# Antibody Fv variants against a helix-turn-helix domain-containing protein

Target, a helix-turn-helix domain-containing protein: MPDNTFPQLDPLIHAPARLHILSLLAHATTLDFLYLLHATQLTRGNLSSHLSKLEQAGYIQIEKTFRGKYPLTLCRLTDTGREALRTYHQAMQSILDGLKPALFTPRKKKP

Starting Fv, numbered sequentially along its heavy (H:) and light (L:) chains: VH: QVQLVQSGAEVKKPGSSVKVSCKASGGSFSIYSYHWVRQAPGQGLEWIGRIILRFNKLNYNQKFKGRATITADKSTSTAYMELSSLRSEDTAVYYCARGGDQGTMILAYWGQGTLVTVSS VL: QIQLTQSPSSLSASVGDRVTITCSASSSVIDMYWYQQKPGKAPKAWIYWTNKLQSGVPSRFSGSGSGTDYTLTISSLQPEDFATYYCQQTSSVPFTFGGGTKVEIK

Co-folded model of the target and the binder:
Amino acid sequence: MPDNTFPQLDPLIHAPARLHILSLLAHATTLDFLYLLHATQLTRGNLSSHLSKLEQAGYIQIEKTFRGKYPLTLCRLTDTGREALRTYHQAMQSILDGLKPALFTPRKKKP
Amino acid sequence: QVQLVQSGAEVKKPGSSVKVSCKASGGSFSIYSYHWVRQAPGQGLEWIGRIILRFNKLNYNQKFKGRATITADKSTSTAYMELSSLRSEDTAVYYCARGGDQGTMILAYWGQGTLVTVSS
Amino acid sequence: QIQLTQSPSSLSASVGDRVTITCSASSSVIDMYWYQQKPGKAPKAWIYWTNKLQSGVPSRFSGSGSGTDYTLTISSLQPEDFATYYCQQTSSVPFTFGGGTKVEIK
Repeated sequence: MPDNTFPQLDPLIHAPARLHILSLLAHATTLDFLYLLHATQLTRGNLSSHLSKLEQAGYIQIEKTFRGKYPLTLCRLTDTGREALRTYHQAMQSILDGLKPALFTPRKKKP
Repeated sequence: QVQLVQSGAEVKKPGSSVKVSCKASGGSFSIYSYHWVRQAPGQGLEWIGRIILRFNKLNYNQKFKGRATITADKSTSTAYMELSSLRSEDTAVYYCARGGDQGTMILAYWGQGTLVTVSS
Repeated sequence: QIQLTQSPSSLSASVGDRVTITCSASSSVIDMYWYQQKPGKAPKAWIYWTNKLQSGVPSRFSGSGSGTDYTLTISSLQPEDFATYYCQQTSSVPFTFGGGTKVEIK
């Protein structure tokens, strides 16, 4: 059969928890671990595991620092992560556009 | 340690094409983005396009789409930019540049530049 | 396409002066990047993510801003800071540069 034309989705991004984390970071400059914990409603272990995967891929940068005596973990979407998310957005949009006629409107002939 | 070495200066006639090479060393070639930026004499920087090897993605400045072609050869760690249908206003120094480490896209490493002169 | 307007296009200042260069975007951008270029040389990465200094950049340099308005500041100008400074955005293709600001020492 010819090449598969179905868009490829980045499996690191196409996971509910990681997509949620990346979406939050895309709207902000920097978010701390506690903010992400509350916003995502993940357990500490789950959030830490997802952040580690994203850091290993180079999609986020993690800075461990202090505010006074208190440890602070800051997360930021990297330029590489932002580009990966843009690529994911294009692929997902293409999939969703293809589904629209079948799910929400009468079927149309494709050109 | 990271080095980008470009091909030498070229003199071209209007209507012809030029292909500039950019050989990368000192890192993994396949995980970075490579950008092309030009500077006409006495003028500012103009972004031409990029190739993102990690994601197999190309982006071009629309001003050059149809005339500029960016490619890469992973086996030789070399990026290329070809500009066709040359005009006198294409006379410029052409730079290749690589994005930064650790997911930064700041153009952290620059080639030495390649002067392309288009004389009528 | 996002256009970046740098101001001023050139300036002369004395050693020790505080210098401020502005970069105004035609629509909102996520961050601003800055490059230093000396005559006859390739540009050098200078500031990334608006306010992070590249390795080796003296602490007298700083960057700030958000939205459409960004600045590069030199707190106490030194003779080696003679150069042209360019801003760049990477929020939307094409990743345009500003027109440059030439800094001359009086």

All structures and outcomes here were computed from predicted interfaces, not measured.

## H: glutamine 102 to arginine and L: tryptophan 49 to tyrosine

The candidate combining H:Arg102 and L:Tyr49 ranked lower than the start. H:Gln102 had only grazed target Thr78, whereas L:Trp49, in CDR-L2, had covered target Gln61, Arg76, Thr78 and Asp79 and hydrogen-bonded to Asp79. The new complex could not be placed reliably, and neither mutation could be blamed alone.

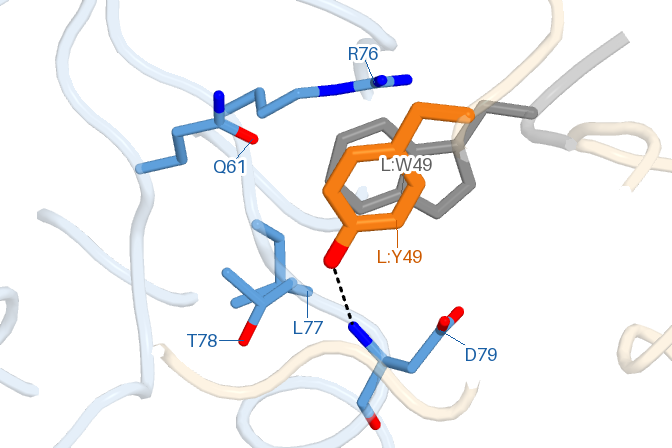
L: tryptophan 49 (gray) to tyrosine (orange), with target Gln61, Arg76, Thr78 and Asp79 in blue. Only one of the repeated predictions is pictured each time, with dashes for its possible hydrogen bonds; the text follows the consensus of the predictions, so the two can differ.

## H: methionine 105 to phenylalanine

With phenylalanine at H:105 in CDR-H3, the modelled interface improved. Methionine had rested against target Asp79 and bonded to it through the backbone. Phenylalanine kept both contacts and also reached Thr80 and Glu83, suggesting that a broad, rigid ring covered this helix better than a flexible chain. The mutation was carried forward.

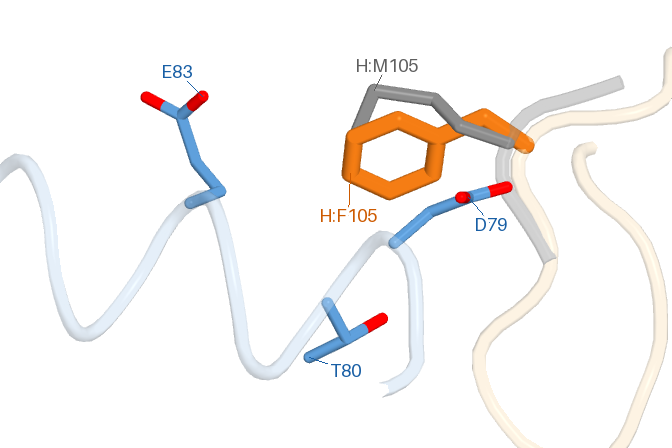
H: methionine 105 to phenylalanine, beside target Asp79, Thr80 and Glu83.

## L: tryptophan 49 to arginine

Arginine at L:49 ranked far lower than the best design so far. No dependable pose emerged. Losing the indole's flat surface while bringing a positive charge near target Arg76 was a plausible cause.

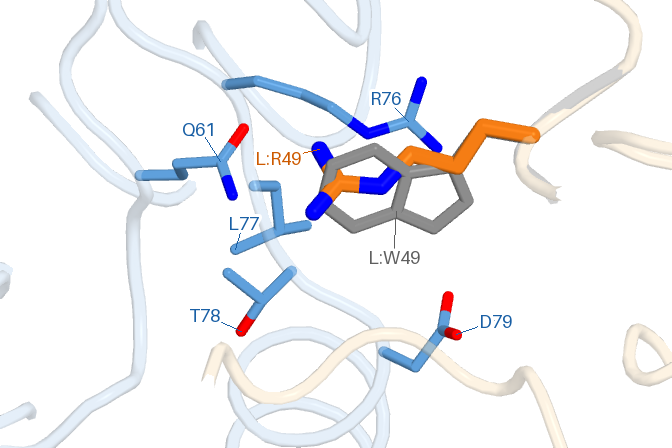
L: tryptophan 49 to arginine, overlaid on the earlier pose with target Gln61, Arg76 and Asp79.

## H: lysine 57 to glutamine

The modelled interface deteriorated sharply when H:Lys57, in CDR-H2, became glutamine. Lysine had formed a salt bridge with target Glu83 and a hydrogen bond to Thr87. The candidate's placement was uncertain, but a shorter, neutral amide could not have supplied that charge pairing.

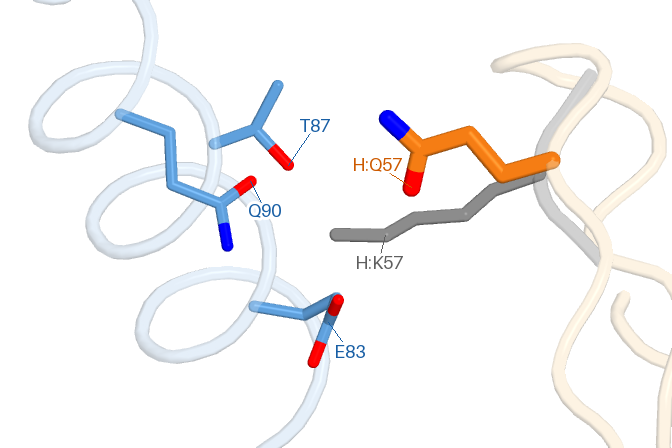
H: lysine 57 to glutamine, overlaid on the earlier pose with target Glu83, Thr87 and Gln90.

## H: isoleucine 52 to tyrosine

Tyrosine at H:52 in CDR-H2 ranked higher and joined H:Phe105 in the best design so far. Like isoleucine, it lay against target Glu83, and it added a hydrogen bond to Thr80, which a hydrocarbon side chain cannot make. This apparently outweighed the loss of a backbone bond from H:Gly103 to Thr80.

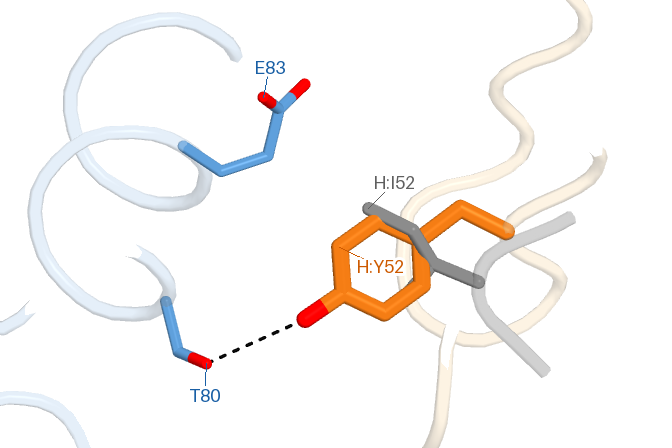
H: isoleucine 52 to tyrosine, beside target Thr80 and Glu83.

## H: phenylalanine 55 to methionine and L: tryptophan 49 to glycine

Together, H:Met55 and L:Gly49 ranked far lower. H:Phe55, in CDR-H2, had sat against target Thr80, Glu83 and Ala84, while L:Trp49 had spanned the patch around Thr78. Removing both rings probably cost too much packing, although the pose was unresolved and their contributions could not be separated.

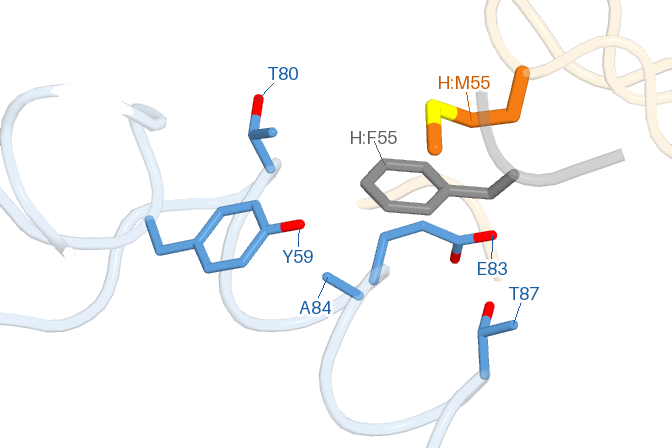
H: phenylalanine 55 to methionine, with target Thr80, Glu83 and Ala84.

## H: phenylalanine 55 to asparagine

Asparagine at H:55 made the modelled interface deteriorate. The small polar side chain held no lasting target contact where the ring had covered the helix. H:Tyr52 shifted from target Glu83 to Thr80 and H:Gly103 gained a backbone bond to Thr80, but H:Lys57 lost its links to Glu83 and Gln90.

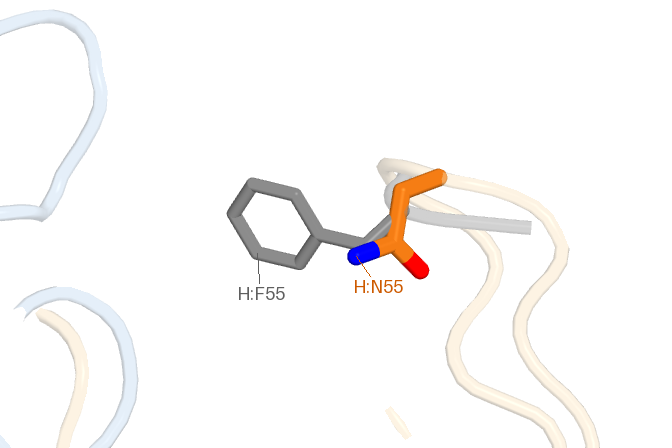
H: phenylalanine 55 to asparagine, with the old binder overlaid on the new pose and no target residue near enough to draw.

## H: phenylalanine 55 to tyrosine

The H:Tyr55 candidate also ranked lower. It hydrogen-bonded to the backbone of target Ala57 and leaned on Tyr59 and Thr80, leaving Glu83 and Ala84. H:Arg54 switched its bond from target Ala57 to Gln56, and H:Lys57 gained one to Thr87, but both H:Lys57 and H:Tyr52 lost Glu83. Satisfying the added hydroxyl may have drawn the loop away from that glutamate.

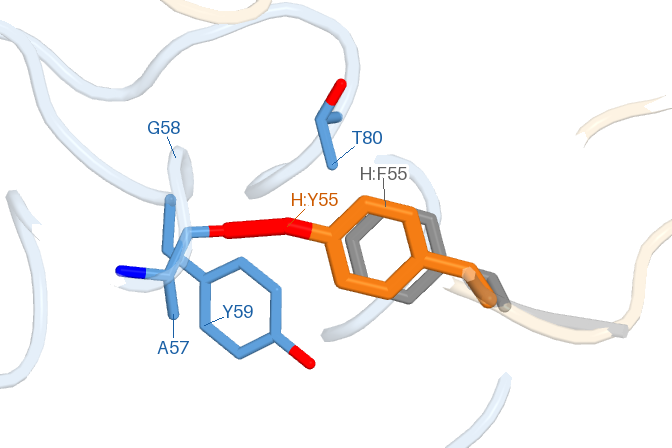
H: phenylalanine 55 to tyrosine, with the old binder overlaid on the new pose near target Ala57, Tyr59 and Thr80.

## H: arginine 54 to threonine

Threonine in place of H:Arg54, in CDR-H2, ranked far lower. Arginine had hydrogen-bonded to the backbone of target Ala57, at the end of a helix. Threonine made no persistent contact, presumably being too short to reach.

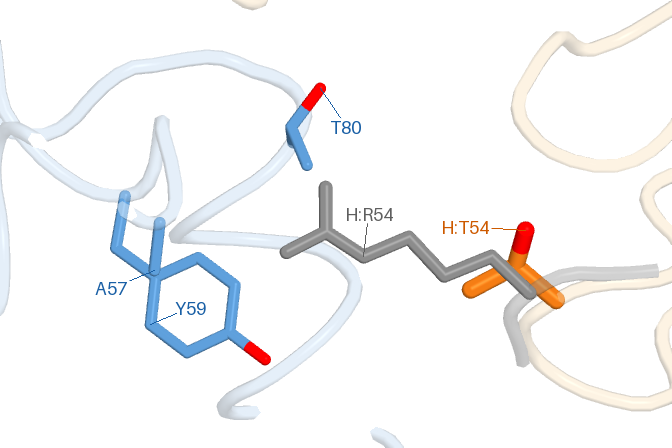
H: arginine 54 to threonine, with target Ala57, Tyr59 and Thr80.

## H: arginine 50 to leucine

When H:Arg50 became leucine, the modelled interface deteriorated greatly. This CDR-H2 arginine had formed a salt bridge with target Glu83. The new pose was unreliable, but a nonpolar replacement would likely have left the carboxylate less well compensated.

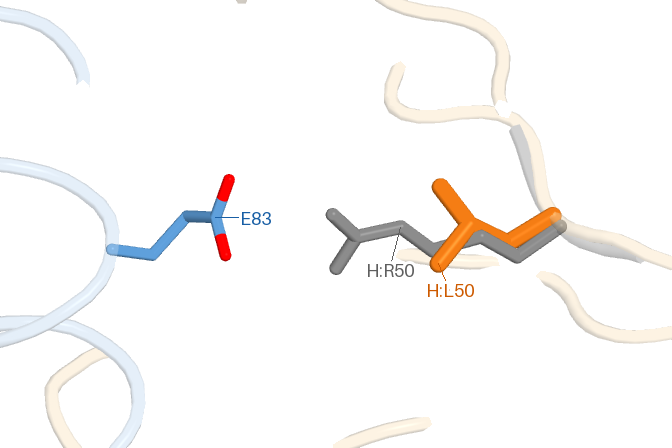
H: arginine 50 to leucine, overlaid on the earlier pose with target Glu83.

## H: phenylalanine 55 to leucine and H: glutamine 102 to asparagine

A candidate carrying H:Leu55 and H:Asn102 ranked lower. Leucine retained only target Glu83 from the ring's contacts, and asparagine merely brushed Gln61 and Thr78 where glutamine had bonded to Gln61. Despite new contacts with target Ala57, Thr80 and Thr87, CDR-H2 lost the H:Tyr52 contact with Glu83 and the H:Lys57 links to Glu83 and Gln90. This resembled the single mutations at H:55, although neither change was isolated here.

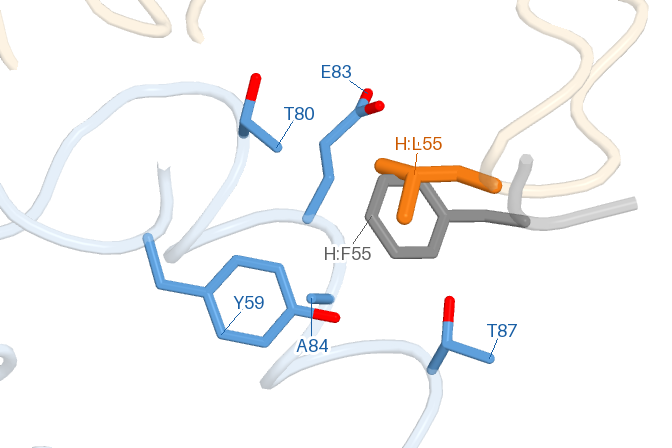
H: phenylalanine 55 to leucine, with target Thr80, Glu83 and Ala84.

## H: glycine 103 to glutamine

Glutamine at H:103 in CDR-H3 left the ranking essentially unchanged and was not kept. It preserved glycine's backbone bonds with target Asp79 and Thr80, settled against Gln61 and Thr78, and hydrogen-bonded to Gln61. The H:Gln102 backbone also gained a bond to Thr80. The contacts did not explain why these additions brought no benefit.

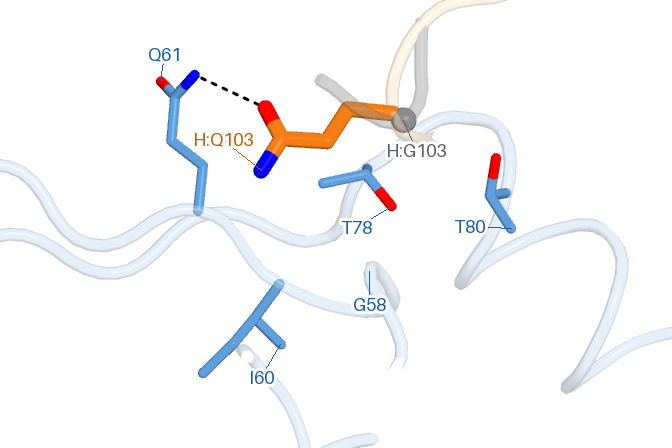
H: glycine 103 to glutamine, beside target Gln61, Thr78 and Thr80.

## H: glycine 103 to lysine and L: serine 91 to tryptophan

With H:Lys103 and L:Trp91, the modelled interface improved, and both were carried forward. Lysine kept glycine's backbone bonds, stretched along target Gly58 and Thr78, hydrogen-bonded to Gln61 and formed a salt bridge with Glu55. In CDR-L3, tryptophan retained serine's backbone bond to target Arg86 and added packing against Arg82.

Elsewhere, H:Gln102 gained a backbone bond to target Thr80, L:Ile30 lost contact with Arg82, and L:Lys52 lost a salt bridge with Glu63. The gain could have come from the new charge pair, the new ring or both.

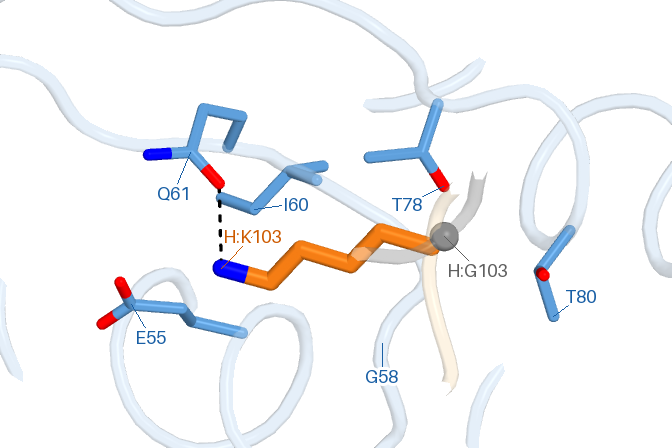
H: glycine 103 to lysine, beside target Glu55, Gly58, Gln61 and Thr78.

## H: lysine 57 to asparagine

Asparagine at H:57 ranked far lower than the best design so far. Lysine had paired with target Glu83 and bonded to Gln90, while the candidate gave no trustworthy pose. As with glutamine, the result suggested a need for charge, reach or both.

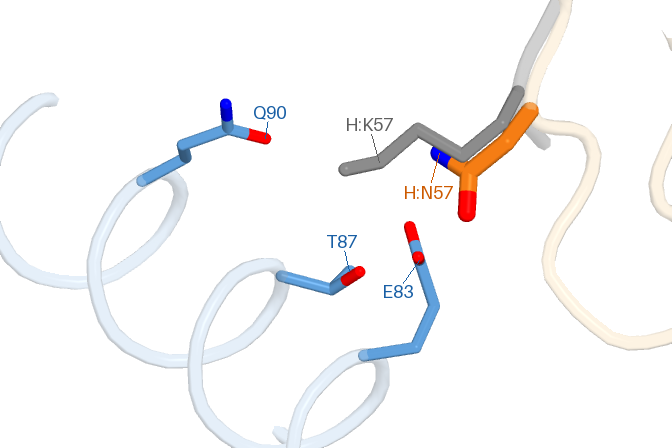
H: lysine 57 to asparagine, overlaid on the earlier pose with target Glu83, Thr87 and Gln90.

## H: arginine 54 to glutamine

The modelled interface deteriorated severely with glutamine at H:54. Arginine had bonded to the backbone of target Ala57, but the new contacts could not be assigned with confidence. Since glutamine and threonine can both donate hydrogen bonds, arginine's length or charge seemed to matter.

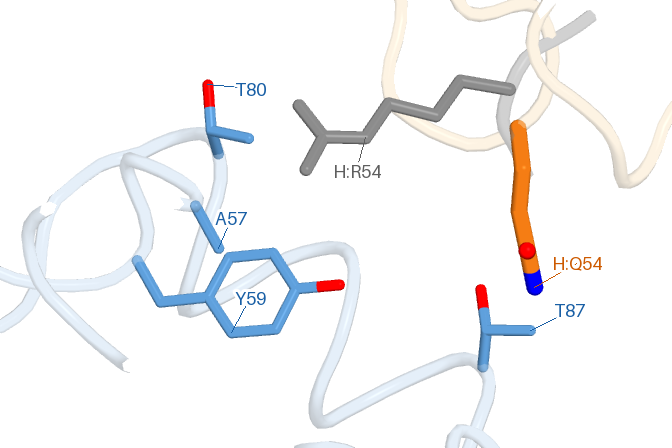
H: arginine 54 to glutamine, with target Ala57, Tyr59 and Thr80.

## L: tryptophan 49 to tyrosine

Tried alone, tyrosine at L:49 ranked lower. It still lay against target Gln61 and Arg76 and bonded to the Asp79 backbone, but lacked tryptophan's packing against Thr78 and Asp79. H:Tyr52 gained a bond to target Thr80, while H:Lys103 lost its bond to Gln61. The smaller ring apparently covered too little of this patch.

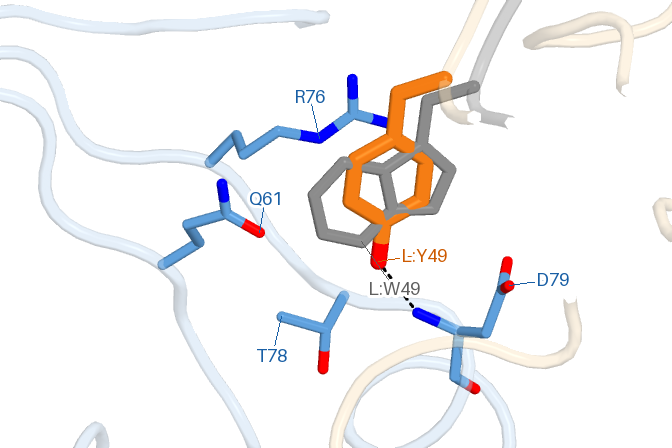
L: tryptophan 49 to tyrosine, beside target Gln61, Arg76, Thr78 and Asp79.

## The final design and what the predictions favored

The best design overall carried H:Tyr52, H:Lys103, H:Phe105 and L:Trp91. It ranked far higher than the start, and its interface was predicted with confidence.

Final sequence: VH: QVQLVQSGAEVKKPGSSVKVSCKASGGSFSIYSYHWVRQAPGQGLEWIGRIYLRFNKLNYNQKFKGRATITADKSTSTAYMELSSLRSEDTAVYYCARGGDQKTFILAYWGQGTLVTVSS VL: QIQLTQSPSSLSASVGDRVTITCSASSSVIDMYWYQQKPGKAPKAWIYWTNKLQSGVPSRFSGSGSGTDYTLTISSLQPEDFATYYCQQTWSVPFTFGGGTKVEIK

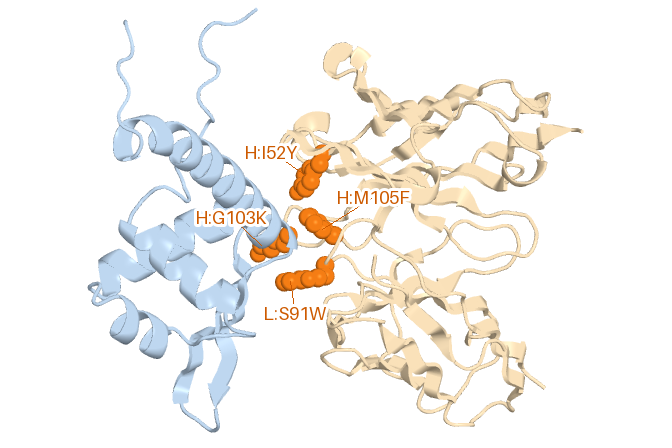
The final complex, with the target pale blue, the binder pale orange and side chains differing from the start as orange spheres.

The predictions favored surrounding target Glu83 with positive charges at H:50 and H:57 and aromatic rings at H:52, H:55 and H:105. Target Asp79 was held by the CDR-H3 backbone, L:Tyr33 and a broad tryptophan at L:49, while nearby L:Asp31 paired with target Arg76. Arginine was preferred at H:54, reaching the backbone of target Ala57. Lysine at H:103 facing target Glu55 and tryptophan at L:91 against Arg82 were supported only as a pair.

The changes to avoid, by these predictions, were shorter neutral residues at H:50, H:54 or H:57, smaller or positively charged replacements for L:Trp49, and departures from phenylalanine at H:55, even to tyrosine. Extra hydrogen bonds alone did not ensure a higher rank, particularly when contacts with target Glu83 were given up.